# Edits to a minibinder against an FRG domain-containing protein

The target is an FRG domain-containing protein from Pseudomonadota, or possibly one domain of it.

Target sequence: MDLGLENTLNQREITSLQSLLEALGEDNDGYTGAVWYRGQARAEWTLTPGYVRLETPPSEATLLKRFKQSAAMLIEMAPRESFDWLFLMQHYGVPTRLLDWSESPLVGLYFAVEDLVNDPDHDGSLWLLRPSELNKNARINNRDEEGYIPSFEDEELQNYSVESLAQNRRIQLLPVATIATRNNARIQAQLGVFTIHHHENTPIEEVGDSTHVIKYVIPKSAKPLIYKQLQLLGFSRFQLFPELASIGAIIKGGIQ

Starting binder sequence: GREDVEELMKRLLEIVEKDPNMSTKEHLAKAVKLLDEFVDSFPEEDKKEVKEFIKGIRKVLNQ

A model of the two together, with the target as the first chain:
């Protein structure tokens, strides 16, 4: 429902890869900060993590305990930090407060169109996020670093841990953009970039005045063309499905 | 022929797998170069579409 000028989500329609690239050129013109992308199979879906969408979930601590018990047979080295467990849970498809983002608009676009069998009758969407602009709403910035984006190792993110949420149920913080680690580039490259929700369940696009996001709507009729174009770029065998709960990482980790 | 297009798709996948953190601009440039090298191997009815795709992507890359 359109609620007037305060909810003026910037969005555009995209019918081909070229039209997306042209739109990105226009929408990123003059912007020097980081830009992240997320594709969703249905344009009506909000930017809301799986755990936040659950009506009566087990506690997050319960899900973590269940996952640790199950994962003992699947992983070679147990993580020491609670955020590392959240990354594993997300990777294996357990509902979390995380949304996965990509720095590649092509990866995001693939997720918006790849599931033609399950969602052929739905428009898809690609979301552009300016993570540092989102974070200004949560008062996460660094005066000495324009475009600052914290990692889960930083003090600003400790309030978002499973332990912190369990201990302080009355504080409600806004969702924030973060990287997995600043201190290990190899692990960071493998885990990618995220937003994480707190107790406040506001969708990412509804935070502040929504100027930190742009929505690219992909009509269902355009999905086959765009999918074909992505195949010409090599994506037909590219498996980047963190939110679709792939068992592929389990296979690499020892289950065949 | 069909075998050439299958080789192309294999090489395109290798671009993605070899450097998953490659910039979008670099990815597009490498993919379009490969497509151009193989364009004559596509069925005649597809060549126009592939050529127009290559041209469109190159236009964006040069902006």
């Amino acid at each position: 429902m359109d609620l007037g000028l305060e909810n003026t989500l910037n969005q555009r329609e995209i019918t081909s890869l070229q039209s997306l690239l042209e739109a990105l050129g226009e929408d990123n013109d003059g912007y020097t900060g980081a830009v992240w992308y997320r594709g969703q199979a249905r344009a009506e879906w909000t930017l809301t993590p799986g755990y936040v969408r659950l009506e009566t979930p087990p506690s997050e601590a319960t899900l973590l305990k269940r996952f640790k018990q199950s994962a003992a047979m699947l992983i070679e080295m147990a993580p020491r930090e609670s955020f590392d467990w959240l990354f594993l849970m997300q990777h294996y498809g357990v509902p979390t407060r995380l949304l996965d983002w990509s720095e590649s608009p092509l990866v995001g676009l693939y997720f918006a169109v790849e599931d033609l069998v399950n969602d052929p009758d739905h428009d898809g969407s690609l979301w552009l996020l300016r993570p540092s602009e989102l974070n200004k709403n949560a008062r996460i910035n660094n005066r000495d670093e324009e475009g600052y984006i914290p990692s889960f190792e930083d003090e600003e993110l400790q309030n978002y841990s499973v332990e912190s949420l369990a201990q302080n149920r009355r504080i409600q913080l806004l969702p924030v953009a973060t990287i997995a680690t600043r201190n290990n580039a190899r692990i960071q490259a493998q885990l990618g970039v995220f937003t994480i929700h707190h107790h406040e369940n506001t969708p990412i696009e509804e935070v502040g005045d929504s100027t930190h996001v742009i929505k690219y709507v992909i009509p269902k009729s355009a999905k086959p063309l765009i999918y074909k174009q992505l195949q010409l770029l090599g994506f037909s065998r590219f498996q980047l499905f963190p939110e679709l709960a792939s068992i592929g990482a389990i296979i690499k980790g020892g289950i065949q | 022929g069909r075998e050439d297009v299958e080789e192309l798709m294999k090489r395109l996948l290798e671009i993605v797998e070899k450097d998953p953190n490659m910039s979008t601009k670099e990815h597009l440039a490498k993919a379009v170069k490969l497509l151009d090298e193989f364009v004559d191997s596509f069925p005649e009815e597809d060549k126009k579409e592939v050529k127009e795709f290559i041209k469109g992507i190159r236009k964006v890359l040069n902006q």

Every structure and effect reported here comes from a computed prediction of the interface, not from measurement.

## E49Y

The E49Y variant is predicted to bind far worse than the starting design, which serves as the first template. In the template, E49 on binder helix 3 lies against target K228 and forms a salt bridge with it. Tyrosine has no negative charge to pair with the lysine, which may explain the loss. The variant cannot be placed reliably on the target, so its own contacts are unknown, and E49 stays.

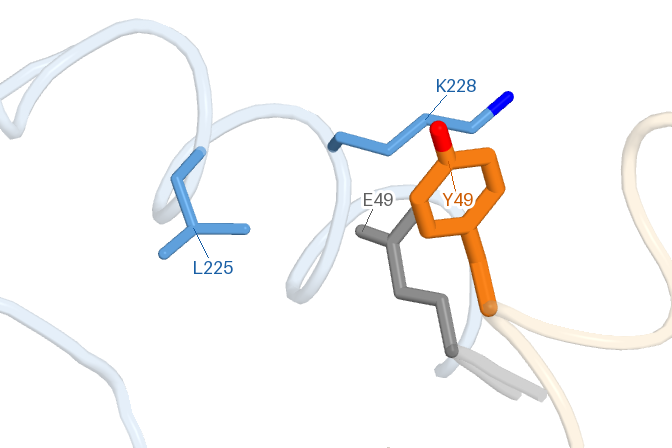
Binder edit E49Y near target L225 and K228, with the old side chain in gray, the new one in orange and target residues in blue. Dashes in these pictures mark polar contacts in a single prediction; the description keeps to bonds found in a majority of the models.

## F42R

F42R is expected to hurt greatly. F42 sits in a binder loop and rests its ring against target L232. No dependable binding mode emerges with arginine, plausibly because a flexible, charged side chain is a poor partner for leucine. The template keeps F42.

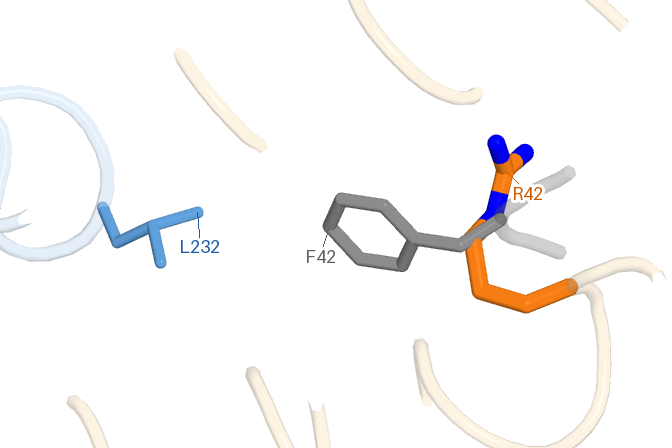
Binder edit F42R near target L232, with the variant overlaid on the template's pose.

## N21Q and D46G

Together, N21Q and D46G are computed to be strongly unfavorable. Binder N21, in a loop, only grazes target A189, and binder D46, in helix 3, only grazes target K228. Such slight contacts do not explain the result, and the variant's placement is uncertain. Glycine may loosen helix 3, but the effects of the two edits cannot be separated. Neither is kept.

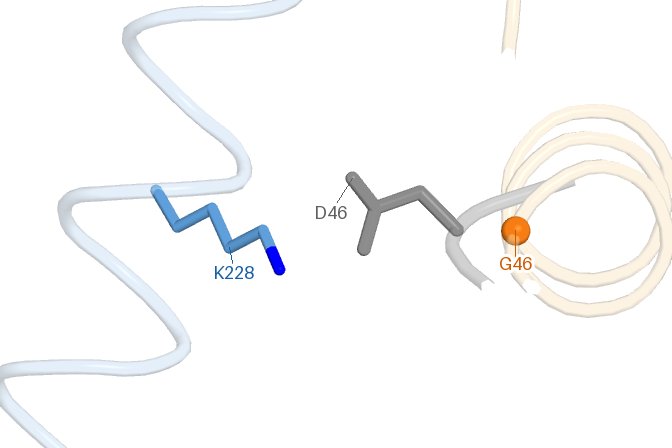
Binder edit D46G near target K228, with the variant overlaid on the template's pose.

## V16G and F53T

The variant carrying V16G and F53T is predicted to bind much more weakly. In the template, F53 extends from helix 3 to target L17, Q229, L232 and L233, while V16 on helix 1 just brushes target L233 and G234. The variant has no trustworthy bound structure. Threonine is probably too small and polar to replace the ring among these leucines, although glycine could also weaken helix 1. Both edits are dropped.

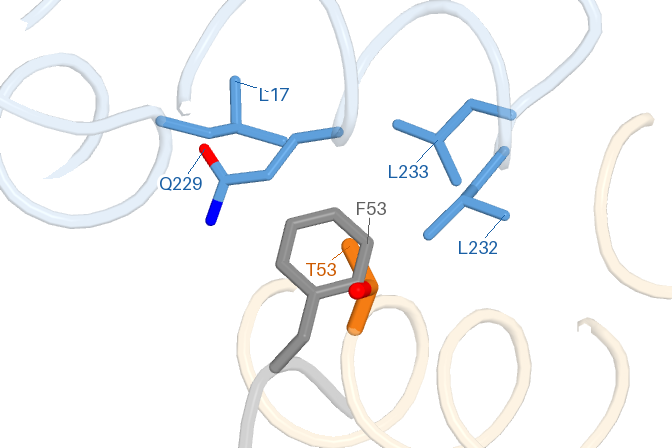
Binder edit F53T with target L17, Q229, L232 and L233.

## H27L

H27L is predicted to be very harmful. On binder helix 2, H27 lies against target L106 and F235 and forms a hydrogen bond to the backbone of target L233. Leucine might seem suited to these nonpolar neighbors, yet it leaves the binding mode unresolved. The site may prefer the flat shape or the polarity of histidine, which is retained.

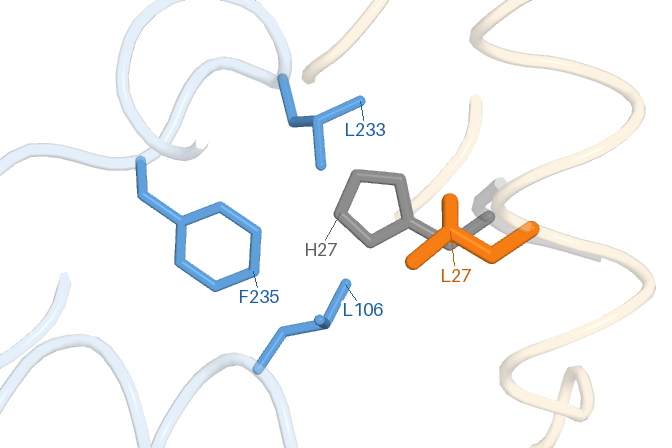
Binder edit H27L with target L106, L233 and F235.

## L35M

With L35M, the binder is predicted to bind far worse. L35 on binder helix 2 meets target L232, whereas no reliable contacts can be assigned to methionine. Both side chains are hydrophobic, so shape is the likelier cause: a longer, unbranched chain may fit less snugly. The template is unchanged.

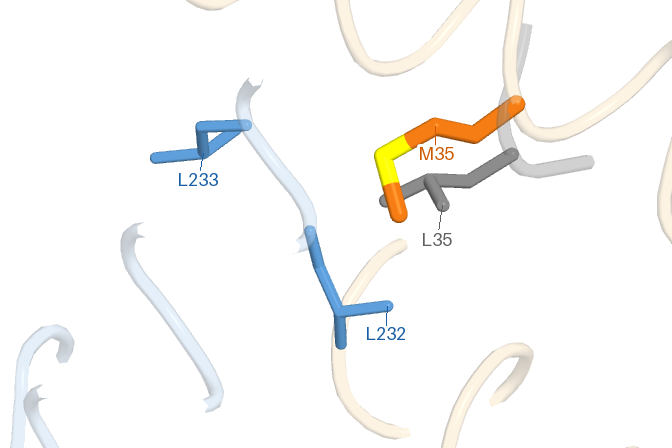
Binder edit L35M with target L232 and L233.

## L35I

L35I is predicted to be harmless, leaving the design about level with the template. Isoleucine keeps the contact with target L232, suggesting that a branched aliphatic side chain of this size suits the position. Elsewhere, binder L12 gains a contact with target G234, while target L233 loses both its backbone hydrogen bond with binder H27 and its contact with binder A31. With no clear gain, the edit is not carried forward.

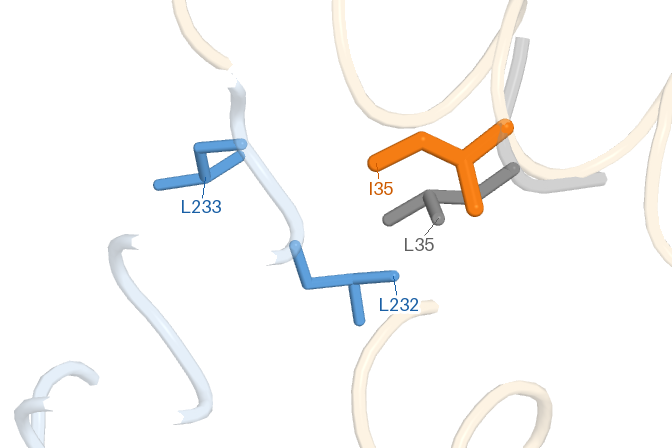
Binder edit L35I with target L232 and L233.

## A31G and L35I

Combining A31G with L35I is expected to hurt severely. In the template, these helix 2 residues touch target L233 and L232, respectively, but the variant finds no convincing position on the target. Because L35I alone is neutral, the result points to A31G, at least alongside isoleucine. L35I already gives up the A31 contact at no net cost, so glycine's tendency to destabilize helices may be the better explanation. Neither edit is adopted.

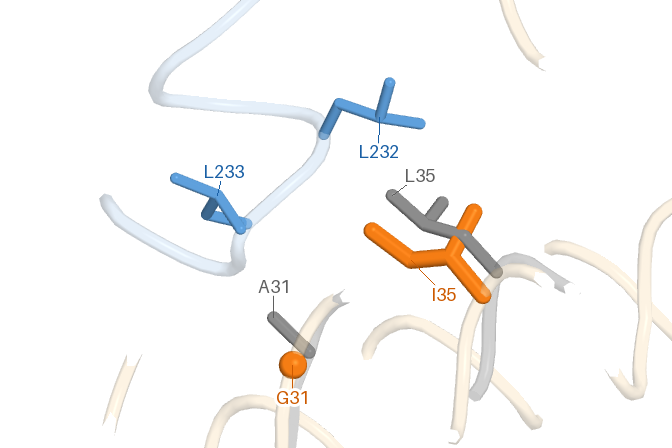
Binder edits L35I and A31G with target L232 and L233.

## L35N and F42H

The pair L35N and F42H is computed to be highly unfavorable. Binder L35 and F42 both cover target L232 in the template, and the contacts of their replacements cannot be established. Each edit brings a more polar group to a hydrophobic patch, so either or both could be responsible. The template retains both original residues.

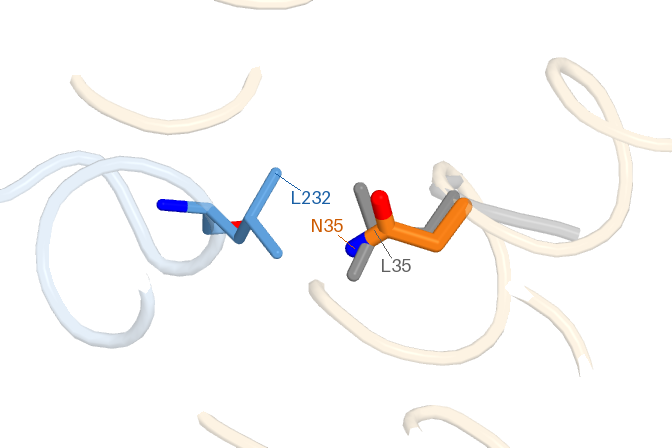
Binder edit L35N near target L232, with the variant overlaid on the template's pose.

## T24H

The T24H variant is predicted to bind far more weakly. T24 on binder helix 2 fits against target P105 and L106. The larger histidine ring may crowd this spot, though the modelled complex is too uncertain to confirm a clash. T24 stays.

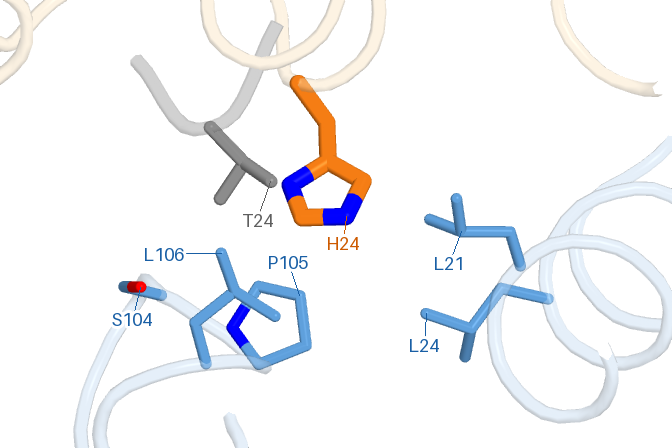
Binder edit T24H with target L21, L24, S104, P105 and L106.

## H27V

H27V is expected to hurt by a wide margin. It removes the binder ring that meets target L106, F235 and the L233 backbone, and no well-defined complex results. Valine is short and poorly suited to helices, but the similar outcome with leucine suggests that these aliphatic side chains cannot reproduce the fit of histidine. The edit is discarded.

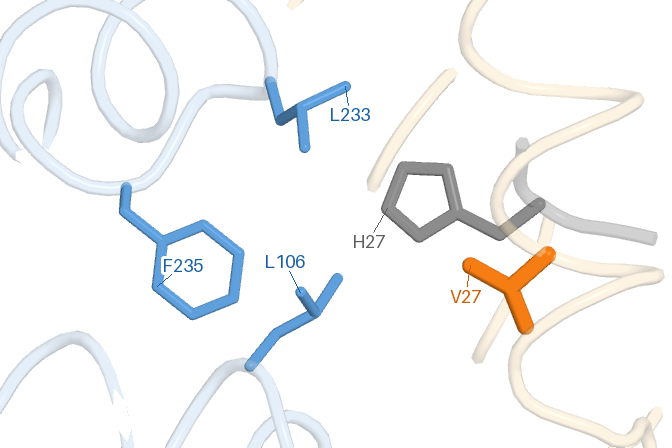
Binder edit H27V with target L106, L233 and F235.

## V16R and G56N

The variant carrying V16R and G56N is predicted to bind more tightly. On binder helix 3, G56 hardly reaches target Q18, whereas N56 lies against it and forms a hydrogen bond, a natural pairing of amide side chains. On binder helix 1, position 16 trades glancing contacts with target L233 and G234 for equally light ones with target V107 and F235. The hydrogen bond is a plausible source of the gain, but this variant isolates neither edit. It becomes the template.

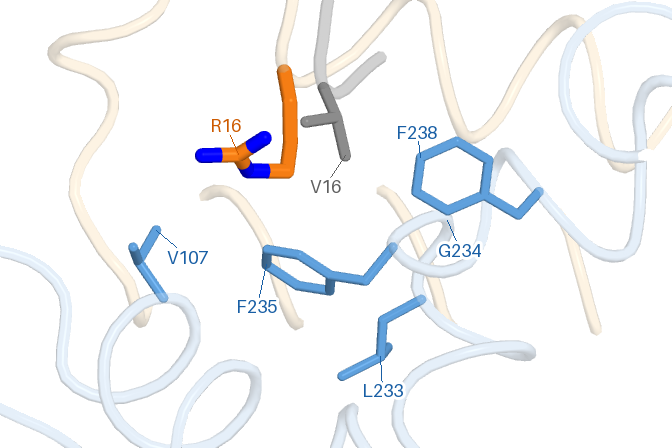
Binder edit V16R with target V107, L233, G234, F235 and F238.

## M9Q

M9Q is predicted to be helpful in the new template. M9 on binder helix 1 contacts target L240, while Q9 has no persistent partner on the target. Binder L12 gains a contact with target G234, and target L233 loses its hydrogen bond with binder H27 and its contact with binder A31. The same shifts accompany the neutral L35I, so the contacts do not explain the improvement. Q9 joins R16 and N56 in the template.

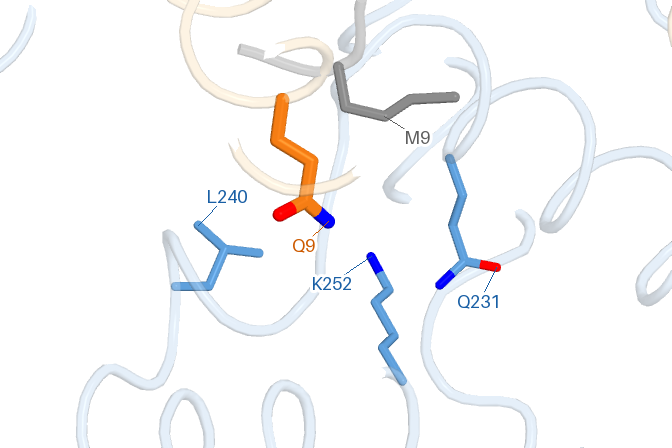
Binder edit M9Q with target Q231, L240 and K252.

## L35F

L35F is computed to be strongly unfavorable. Binder L35 still rests against target L232 in the template, but with phenylalanine the bound arrangement becomes uncertain. The ring is probably too bulky for a site that accepts isoleucine but not methionine. L35 is kept.

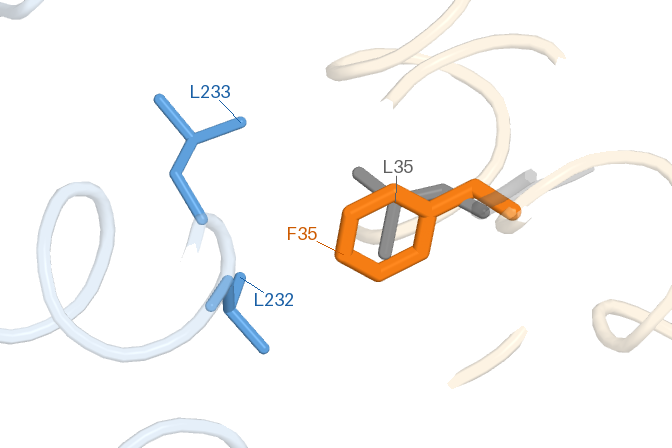
Binder edit L35F with target L232 and L233.

## R16S

The R16S variant is predicted to bind worse. In the current template, binder R16 leans against target F235, whereas serine makes no lasting contact with the target. Arginine's length probably lets it reach the aromatic ring. This suggests that R16 contributes in its own right, and it remains in place.

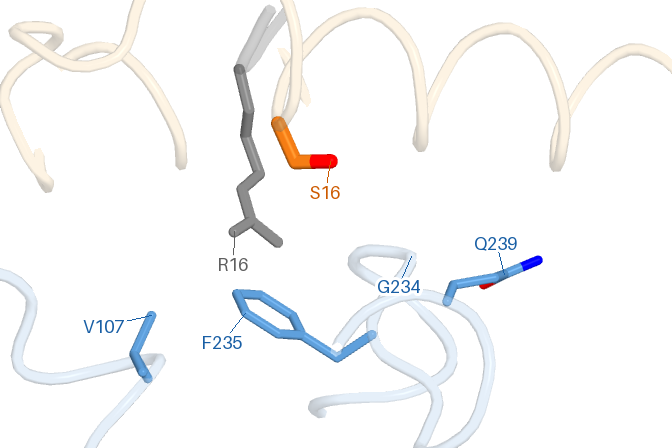
Binder edit R16S with target V107, G234, F235 and Q239.

## The design with M9Q, V16R and G56N

The best design overall carries M9Q, V16R and G56N. It is predicted to bind far better than the starting design, and its interface is modelled with confidence.

Final binder sequence: GREDVEELQKRLLEIREKDPNMSTKEHLAKAVKLLDEFVDSFPEEDKKEVKEFIKNIRKVLNQ

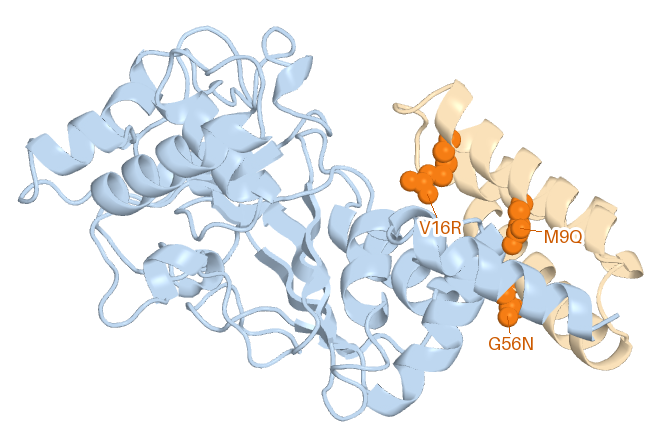
The whole final complex, with the target in pale blue, the binder in pale orange and the side chains changed by M9Q, V16R and G56N as orange spheres.

## What this target wants from a binder

The predictions favor closely fitted hydrophobic side chains around target L232 and L233. The binder supplies aromatic rings at F42 and F53 and aliphatic groups at L12, L28, L35 and V50, with I57 and V60 extending the surface to target L17 and L21. Binder position 35 appears sensitive to shape, favoring leucine or isoleucine over methionine or phenylalanine.

Around this core, the favored binder has a compact T24 against target P105 and L106, and a histidine ring at 27 and a long arginine at 16 against target F235. An acidic E49 pairs with target K228, and the amide of N56 with target Q18. Glutamine is preferred to methionine at binder position 9 despite making no stable contact, and the hydrogen bond from binder H27 appears dispensable.

The predictions argue against charge at binder position 42, a bulky ring at 24, aliphatic replacements at 27 and loss of the acid at 49. More tentatively, since the evidence comes from paired edits, they also disfavor new glycines in the helices and polar side chains facing the target's leucines.